The target was 6-carboxy-5,6,7,8-tetrahydropterin synthase from Planctomycetota. Its site comprised two helices, partly hydrophobic on their exposed faces, and a loop carrying a leucine among charged residues.

Target sequence: MRPMYTVCVEARFSATHRVRLPGGELEPLHGHDWRVRAWFSRPELDDFGMVVDFECARAVLEGIARGWHHRNLNEERLFDDVEPTAERVARVVFEMLVSNGLDGVRRVEITEAPGCVAAYER

Starting nanobody, numbered sequentially along its chain: QVQLQESGGGLVQAGGSLRLSCAASGSIPLNVPTGWYRQAPGKQRELVAHSIFGTRLKYADSVKGRFTISRDNAKNTVYLQMNSLKPEDTAVYYCNALGILGGEPLGEYWGQGTQVTVSS

Here is the predicted structure of the unmutated complex.
Amino acid sequence: MRPMYTVCVEARFSATHRVRLPGGELEPLHGHDWRVRAWFSRPELDDFGMVVDFECARAVLEGIARGWHHRNLNEERLFDDVEPTAERVARVVFEMLVSNGLDGVRRVEITEAPGCVAAYER
Amino acid sequence: QVQLQESGGGLVQAGGSLRLSCAASGSIPLNVPTGWYRQAPGKQRELVAHSIFGTRLKYADSVKGRFTISRDNAKNTVYLQMNSLKPEDTAVYYCNALGILGGEPLGEYWGQGTQVTVSS
């Protein structure tokens, strides 16, 4: 196990969703105040002494959050073929960060409600 | 301002092939979720194919097995390979991307379209 430098950026949004429950029933549409945290790690800092540029990382994460704010996640194109469980939201956010050149991301956490955290990591 | 530009359209005989390309100006990387849509005269625009992160692929039933969406990250270009073309494929084809550009919320970006005409 080796030491790692780690940083985190956070954004929040309010959105509705619904998913299929165990037993096959589709729950009613309901809302949450979602918190998103993205964790970046490197064993060695870059030439500027950083893991990632906070402004760049925050800009992408805030862009996602503002795009979903006051929206129904089930109607978003990113979820048109999957139900937006917190786990899938975490993965979609992770992949959007990678797609925007932030491939140092190691973990995305989604807090759906206090004490209810889902994550996707590589 | 980000602009998507399609190319590769044209006139082709039924059974032929075309490859459409989509390139972005500006700083949006096309390794984001992308798609191809088409609109025939008098019809609504319809999804042809989309790729969400290269792993979640979806095709309209009418093009499955004949069309393939792909991308070249080095060229920042998305492709639609269209084989076994039919007159019913005649339409204007549009490239679409979902992205985040400099402080803007996640949004959709569209090209101007390229005409594909399949003669019988």
């Amino acid at each position: 196990m080796r030491p790692m430098y780690t940083v985190c950026v956070e954004a929040r949004f309010s959105a509705t969703h619904r998913v299929r429950l165990p037993g096959g029933e589709l729950e009613p549409l309901h809302g949450h105040d979602w918190r998103v945290r993205a964790w970046f790690s490197r064993p060695e800092l870059d030439d500027f002494g950083m893991v990632v540029d906070f402004e760049c990382a925050r800009a992408v994460l805030e862009g996602i959050a503002r795009g979903w704010h006051h929206r129904n996640l089930n109607e978003e194109r990113l979820f048109d073929d999957v139900e937006p469980t917190a786990e899938r939201v975490a993965r979609v956010v992770f992949e959007m960060l990678v797609s925007n050149g932030l491939d140092g991301v190691r973990r995305v956490e989604i807090t759906e409600a206090p004490g209810c955290v889902a994550a996707y990591e590589r | 301002q980000v602009q998507l530009q399609e190319s590769g359209g044209g006139l082709v005989q039924a059974g032929g092939s075309l490859r459409l390309s989509c390139a972005a100006s500006g700083s949006i990387p096309l390794n984001v979720p992308t798609g191809w849509y088409r609109q025939a005269p008098g019809k609504q625009r319809e999804l042809v194919a989309h790729s969400i992160f290269g792993t979640r692929l979806k095709y309209a039933d009418s093009v499955k097995g004949r069309f393939t969406i792909s991308r070249d990250n080095a060229k920042n270009t998305v492709y639609l390979q269209m084989n076994s073309l039919k007159p019913e494929d005649t339409a204007v084809y549009y490239c679409n991307a979902l992205g985040i550009l400099g402080g803007e919320p996640l949004g959709e970006y569209w090209g101007q379209g390229t005409q594909v005409t399949v003669s019988s």

All structures and binding outcomes here were computer predictions, not measurements. In the starting model, the binder's Phe53 in CDR2 lay against target Leu78, Val92, Glu95 and Met96, while its Arg56 paired with target Asp81. Binder Tyr37, Asn96 and Glu108 made polar contacts with target Arg77. CDR1 met target Ser99 through Asn31, and CDR3 ran alongside target Gly63, Ile64 and Arg66.

The predicted effect of Pro29His/Leu98Tyr on binding, judged against the starting design, was a reduction. Tyr98 kept the leucine's contacts with target Arg77 and Leu78 and added a hydrogen bond to Glu76, while His29 made no lasting contact. Elsewhere, packing on target Met96 and Arg66 was lost, which may have outweighed the new bond.

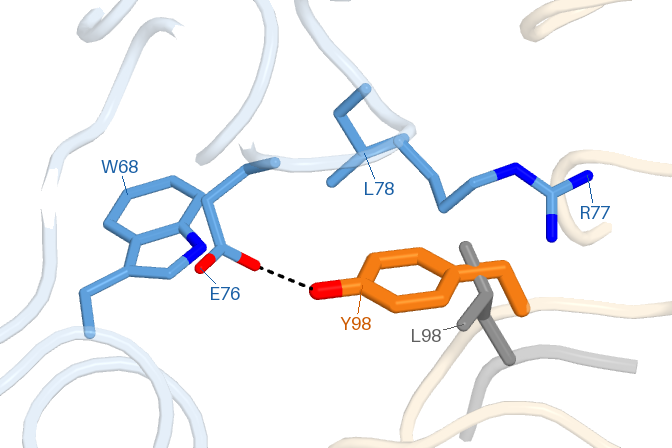
Leu98Tyr beside target Glu76, Arg77 and Leu78, with the old side chain gray, the new one orange and target residues blue. Throughout, dashed lines are the polar contacts of just the one model drawn; the description keeps to bonds found in a majority of the models.

In terms of predicted binding, Asn31Val/Phe53Asn was a large step backward. No reliable pose emerged, so I could not read the new contacts. I suspected the swap of an aromatic ring for a small amide on a mostly hydrophobic patch, although Asn31, which had touched target Ser99, changed too.

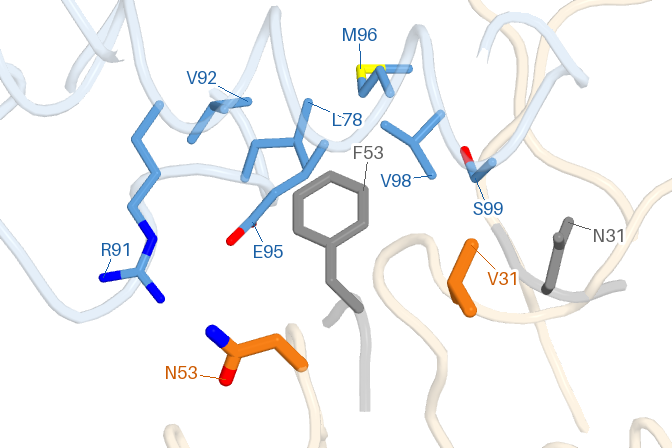
Phe53Asn and Asn31Val with target Leu78, Val92, Glu95, Met96 and Ser99.

My read of the prediction for Pro33Leu was a probable gain in affinity. The proline had rested on target Leu78 and Met96; the leucine reached Arg77 and Leu78, while binder Val32 took over the Met96 contact. The longer side chain plausibly suited the arginine's aliphatic stem. This mutant became the running best.

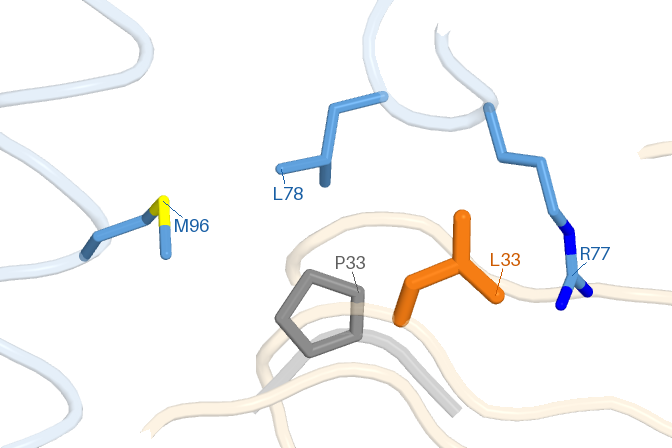
Pro33Leu with target Arg77, Leu78 and Met96.

The Ile100Ser/Glu104Gln mutant looked like a wash in the model and was not kept. Ile100 had covered target Val60, Gly63 and Ile64, whereas serine only grazed target Asn100; binder position 104 stayed peripheral. New packing of binder Leu106 on target Leu78 may have compensated.

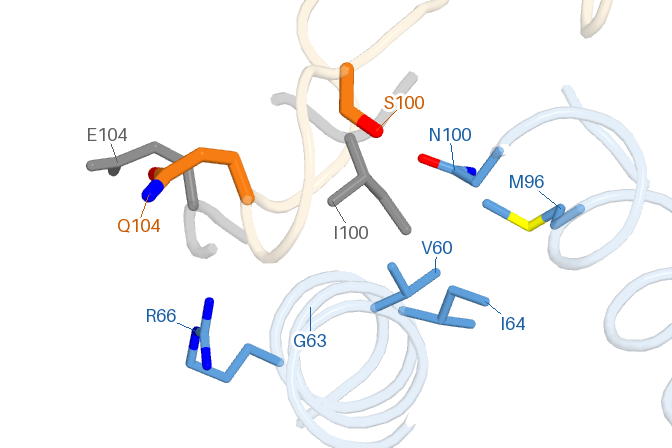
Ile100Ser and Glu104Gln with target Val60, Gly63, Ile64, Arg66 and Asn100.

Phe53Val/Leu98Arg was predicted to make binding much weaker. The complex could not be placed with confidence. Valine presumably covered less of the target than the ring had, and Arg98 would have put a positive charge where leucine had touched target Arg77. Either could have been responsible.

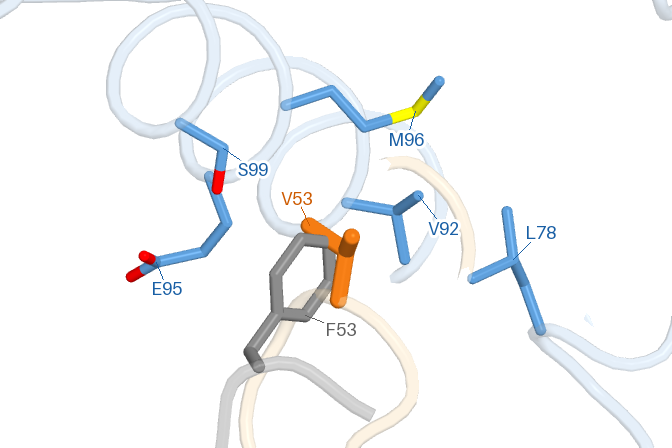
Phe53Val with target Leu78, Val92, Glu95 and Met96.

With Ile100Leu, computed affinity was preserved. The side chain kept target Ile64 but exchanged Val60 and Gly63 for Met96 and Asn100. Its backbone gained a hydrogen bond to that asparagine as binder Leu106 lost one to target Gly63. It seemed an even trade, and the running best stood.

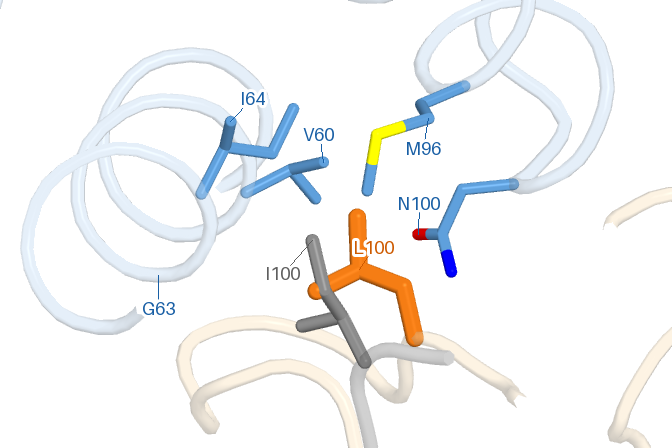
Ile100Leu with target Val60, Gly63, Ile64, Met96 and Asn100.

The effect of Val32Phe/Pro105Ala was a reduction in predicted binding. Phe32 extended from target Met96 to Ser99 and Asn100, and Ala105 still touched target Arg66. However, binder Leu98 lost target Arg77 and binder Ile100 lost target Val60, so the ring may have been accommodated at CDR3's expense.

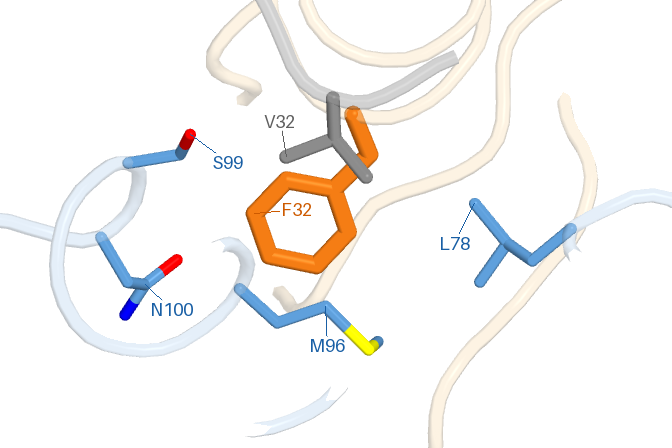
Val32Phe with target Met96, Ser99 and Asn100.

In modelled binding, Val32Leu/Gly99Ala/Ile100Leu was an improvement over the running best. Leu32 spread beyond target Met96 to Glu95 and Ser99, Ala99 had no persistent partner, and Leu100 repeated its earlier contacts. The salt bridge to target Asp81 passed from binder Arg56 to Lys58. Since Ile100Leu alone had been neutral, the gain probably required one or both of its companions. All three were carried forward.

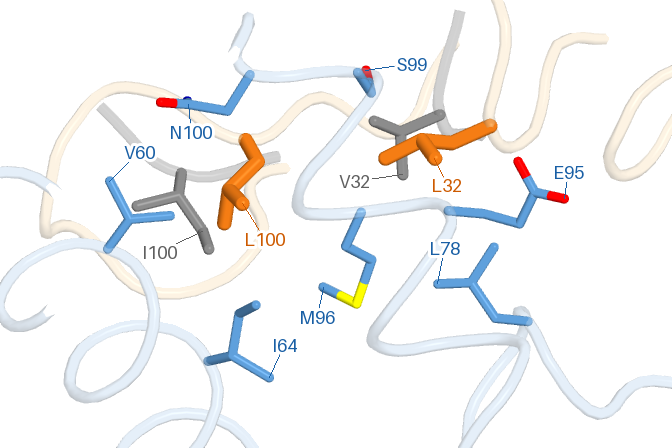
Ile100Leu and Val32Leu with target Ile64, Glu95, Met96, Ser99 and Asn100.

I read Leu32His/Gly103Trp as a large loss in predicted affinity. The more polar His32 kept target Met96 but let go of Glu95 and Ser99. Trp103 retained the backbone hydrogen bond to target Arg66 and added packing on Ala59. These modest changes did not explain so steep a fall.

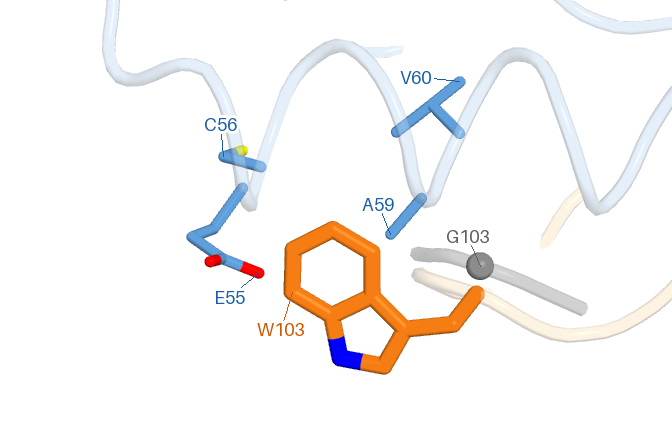
Gly103Trp with target Glu55, Cys56, Ala59 and Val60.

The Leu33Gly/Leu100Phe mutant looked like a step backward in the prediction. Glycine gave up the packing on target Arg77, while Phe100 added target Val60 but lost the backbone hydrogen bond to Asn100. Binder Lys58 also lost its salt bridges to target Asp80 and Asp81, though binder Arg56 regained the latter. Extra aromatic surface apparently could not cover the losses.

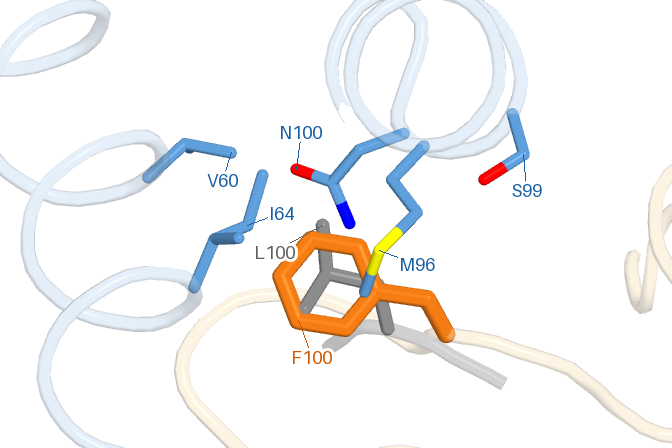
Leu100Phe with target Val60, Ile64, Met96 and Asn100.

Asn31Phe/Leu100Tyr/Gly103Arg was expected from the model to weaken binding. Tyr100 added hydrogen bonds to the target backbone at Val60 and Ile64. But Phe31 and Arg103 found no stable partners, forfeiting hydrogen bonds to target Ser99 and Arg66 respectively, which may have masked any benefit from the tyrosine.

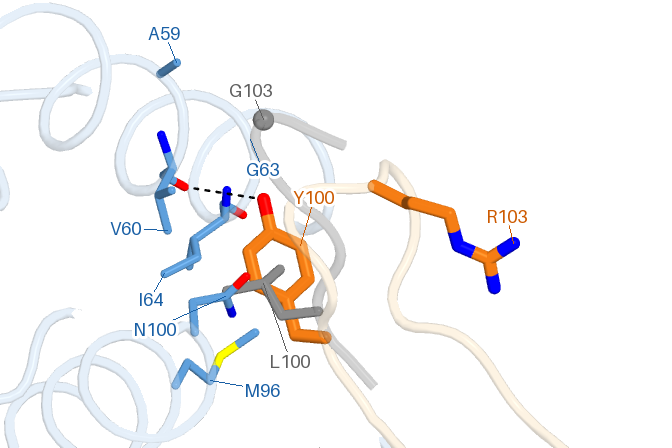
Leu100Tyr and Gly103Arg with target Ala59, Val60, Ile64, Met96 and Asn100.

With Leu33Val/Glu104Asp, predicted affinity slipped. Val33 touched target Leu78 instead of Arg77, and binder Leu98 lost its own contact with that leucine. Asp104 remained as marginal as the glutamate, so I suspected that valine was too short to stand in for Leu33.

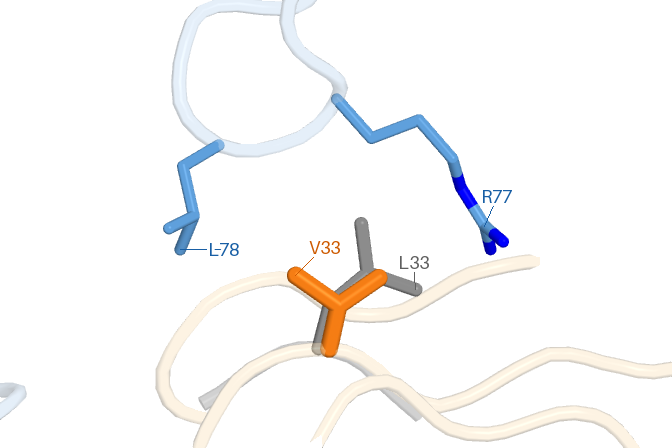
Leu33Val with target Arg77 and Leu78.

Judged against the running best, Asn31Phe/Leu32Ser/Pro105Leu reduced computed binding. All three positions withdrew: Phe31 from target Ser99, Ser32 from target Glu95, Met96 and Ser99, and Leu105 from target Gly67. CDR3 also lost backbone hydrogen bonds to target Asn100 and Arg66, leaving no single mutation to blame.

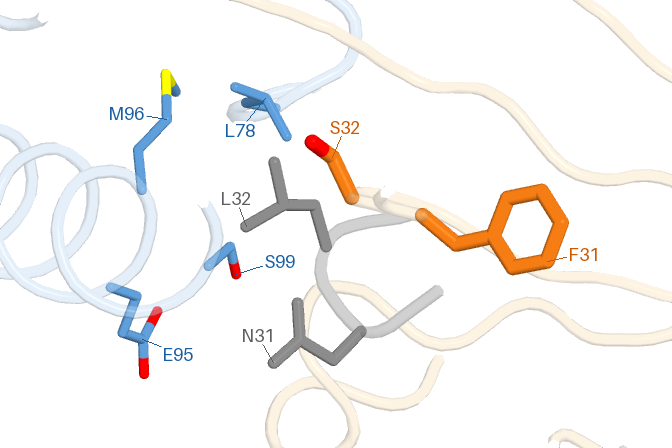
Leu32Ser and Asn31Phe with target Leu78, Glu95, Met96 and Ser99.

In predicted binding, Gly103Glu was neither a gain nor a loss, and it was not kept. The backbone still bonded to target Arg66 and the new side chain touched Ala59. There was evidently room here, though a carboxylate probably had little to gain from a nonpolar surface.

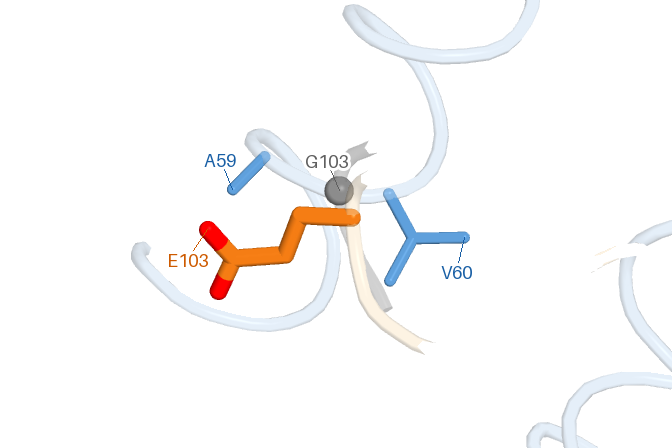
Gly103Glu with target Ala59 and Val60.

My read of the model for Leu32Thr was probably no real difference. Threonine left target Glu95, Met96 and Ser99 for Leu78, while binder Phe53 recovered target Met96. Leu32 stayed, but its helix contacts looked replaceable, so their loss alone was unlikely to explain the histidine and serine mutants.

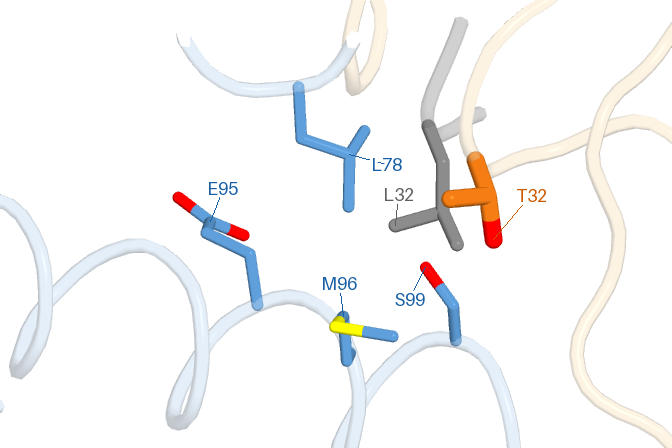
Leu32Thr with target Leu78, Glu95, Met96 and Ser99.

The Arg56Lys/Pro105Asn/Glu108Asp mutant looked like a major setback in predicted binding. Arg56 had hydrogen-bonded to the target's Leu78 backbone and leaned on Val82; lysine, lacking the broad guanidinium group, only skimmed that loop. Asn105 traded target Gly67 for a hydrogen bond to Arg66, and Asp108 kept the salt bridge to target Arg77. Binder His50, Leu98 and Leu106 all lost packing on the target loop, suggesting a general loosening there.

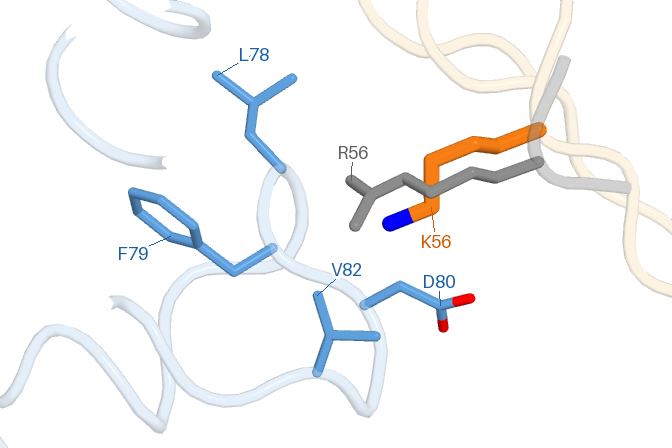
Arg56Lys with target Leu78, Phe79, Asp80 and Val82.

Phe53Leu was predicted to make binding weaker. Leucine held target Glu95 but no longer reached Val92, and binder Asn31 came away from target Ser99. This single mutation suggested that hydrophobicity was not enough without the ring's reach and shape.

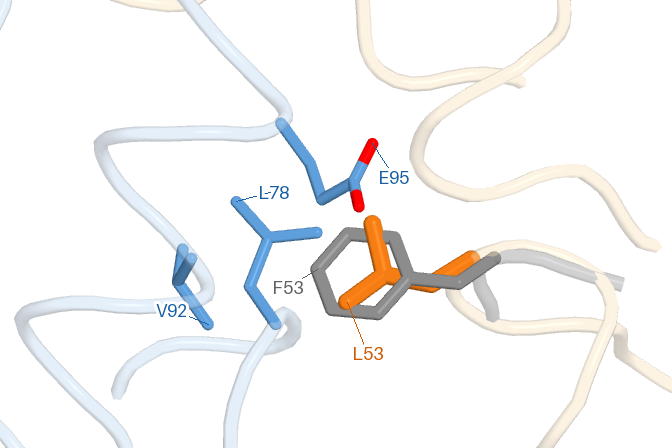
Phe53Leu with target Leu78, Val92 and Glu95.

With Thr55Asp/Gly103Leu, computed affinity climbed. Thr55 had lacked a steady partner, but aspartate formed a salt bridge with target Arg91, which binder Phe53 now touched as well. Leu103 exchanged the backbone bond to target Arg66 for hydrophobic packing on Ala59 and Val60. Both made chemical sense, neither was tested alone, and both were kept.

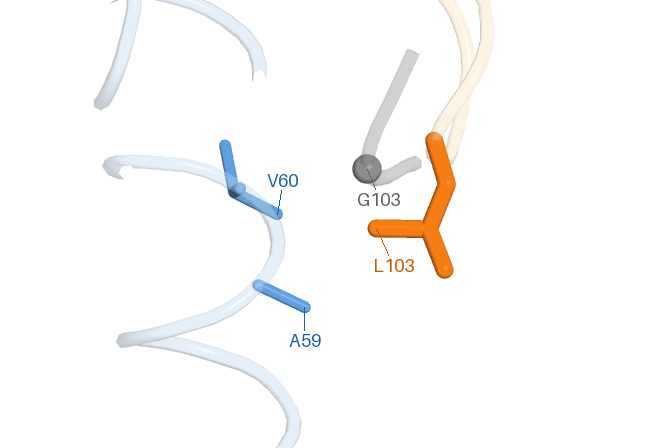
Gly103Leu with target Ala59 and Val60.

That mutant was the best overall, carrying Val32Leu/Pro33Leu/Thr55Asp/Gly99Ala/Ile100Leu/Gly103Leu. It was predicted to bind far better than the starting nanobody, with a confidently modelled interface.

Final sequence: QVQLQESGGGLVQAGGSLRLSCAASGSIPLNLLTGWYRQAPGKQRELVAHSIFGDRLKYADSVKGRFTISRDNAKNTVYLQMNSLKPEDTAVYYCNALALLGLEPLGEYWGQGTQVTVSS

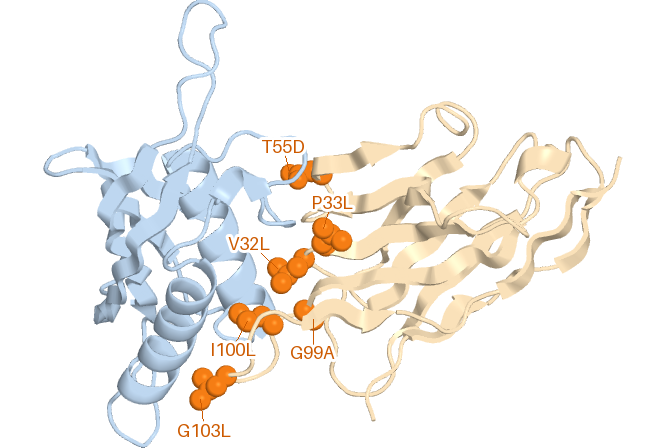
The final complex, with the target pale blue, the binder pale orange and the mutated side chains as orange spheres.

The predictions favored a binder with a hydrophobic center and matched charges around it. The clearest cases were phenylalanine at binder position 53, against target Val92 and Glu95, and leucine at 33, against target Arg77. On the target loop, the best design kept binder Leu98 on Arg77 and Leu78, binder Arg56 on the backbone, binder Lys58 opposite Asp80 and Asp81, and binder Glu108 opposite Arg77. Along the helices, binder leucines at 32, 100 and 103 and an aspartate at 55, facing target Arg91, were favored in combinations, though each of those leucine positions also tolerated a polar residue.

The predictions argued against shrinking binder Phe53 or Leu33. Less certainly, since these came with other mutations, they disfavored replacing binder Asn31, Arg56 or Leu98. Every mutant that introduced an aromatic ring into CDR1 or CDR3 fared worse, even when the ring added contacts.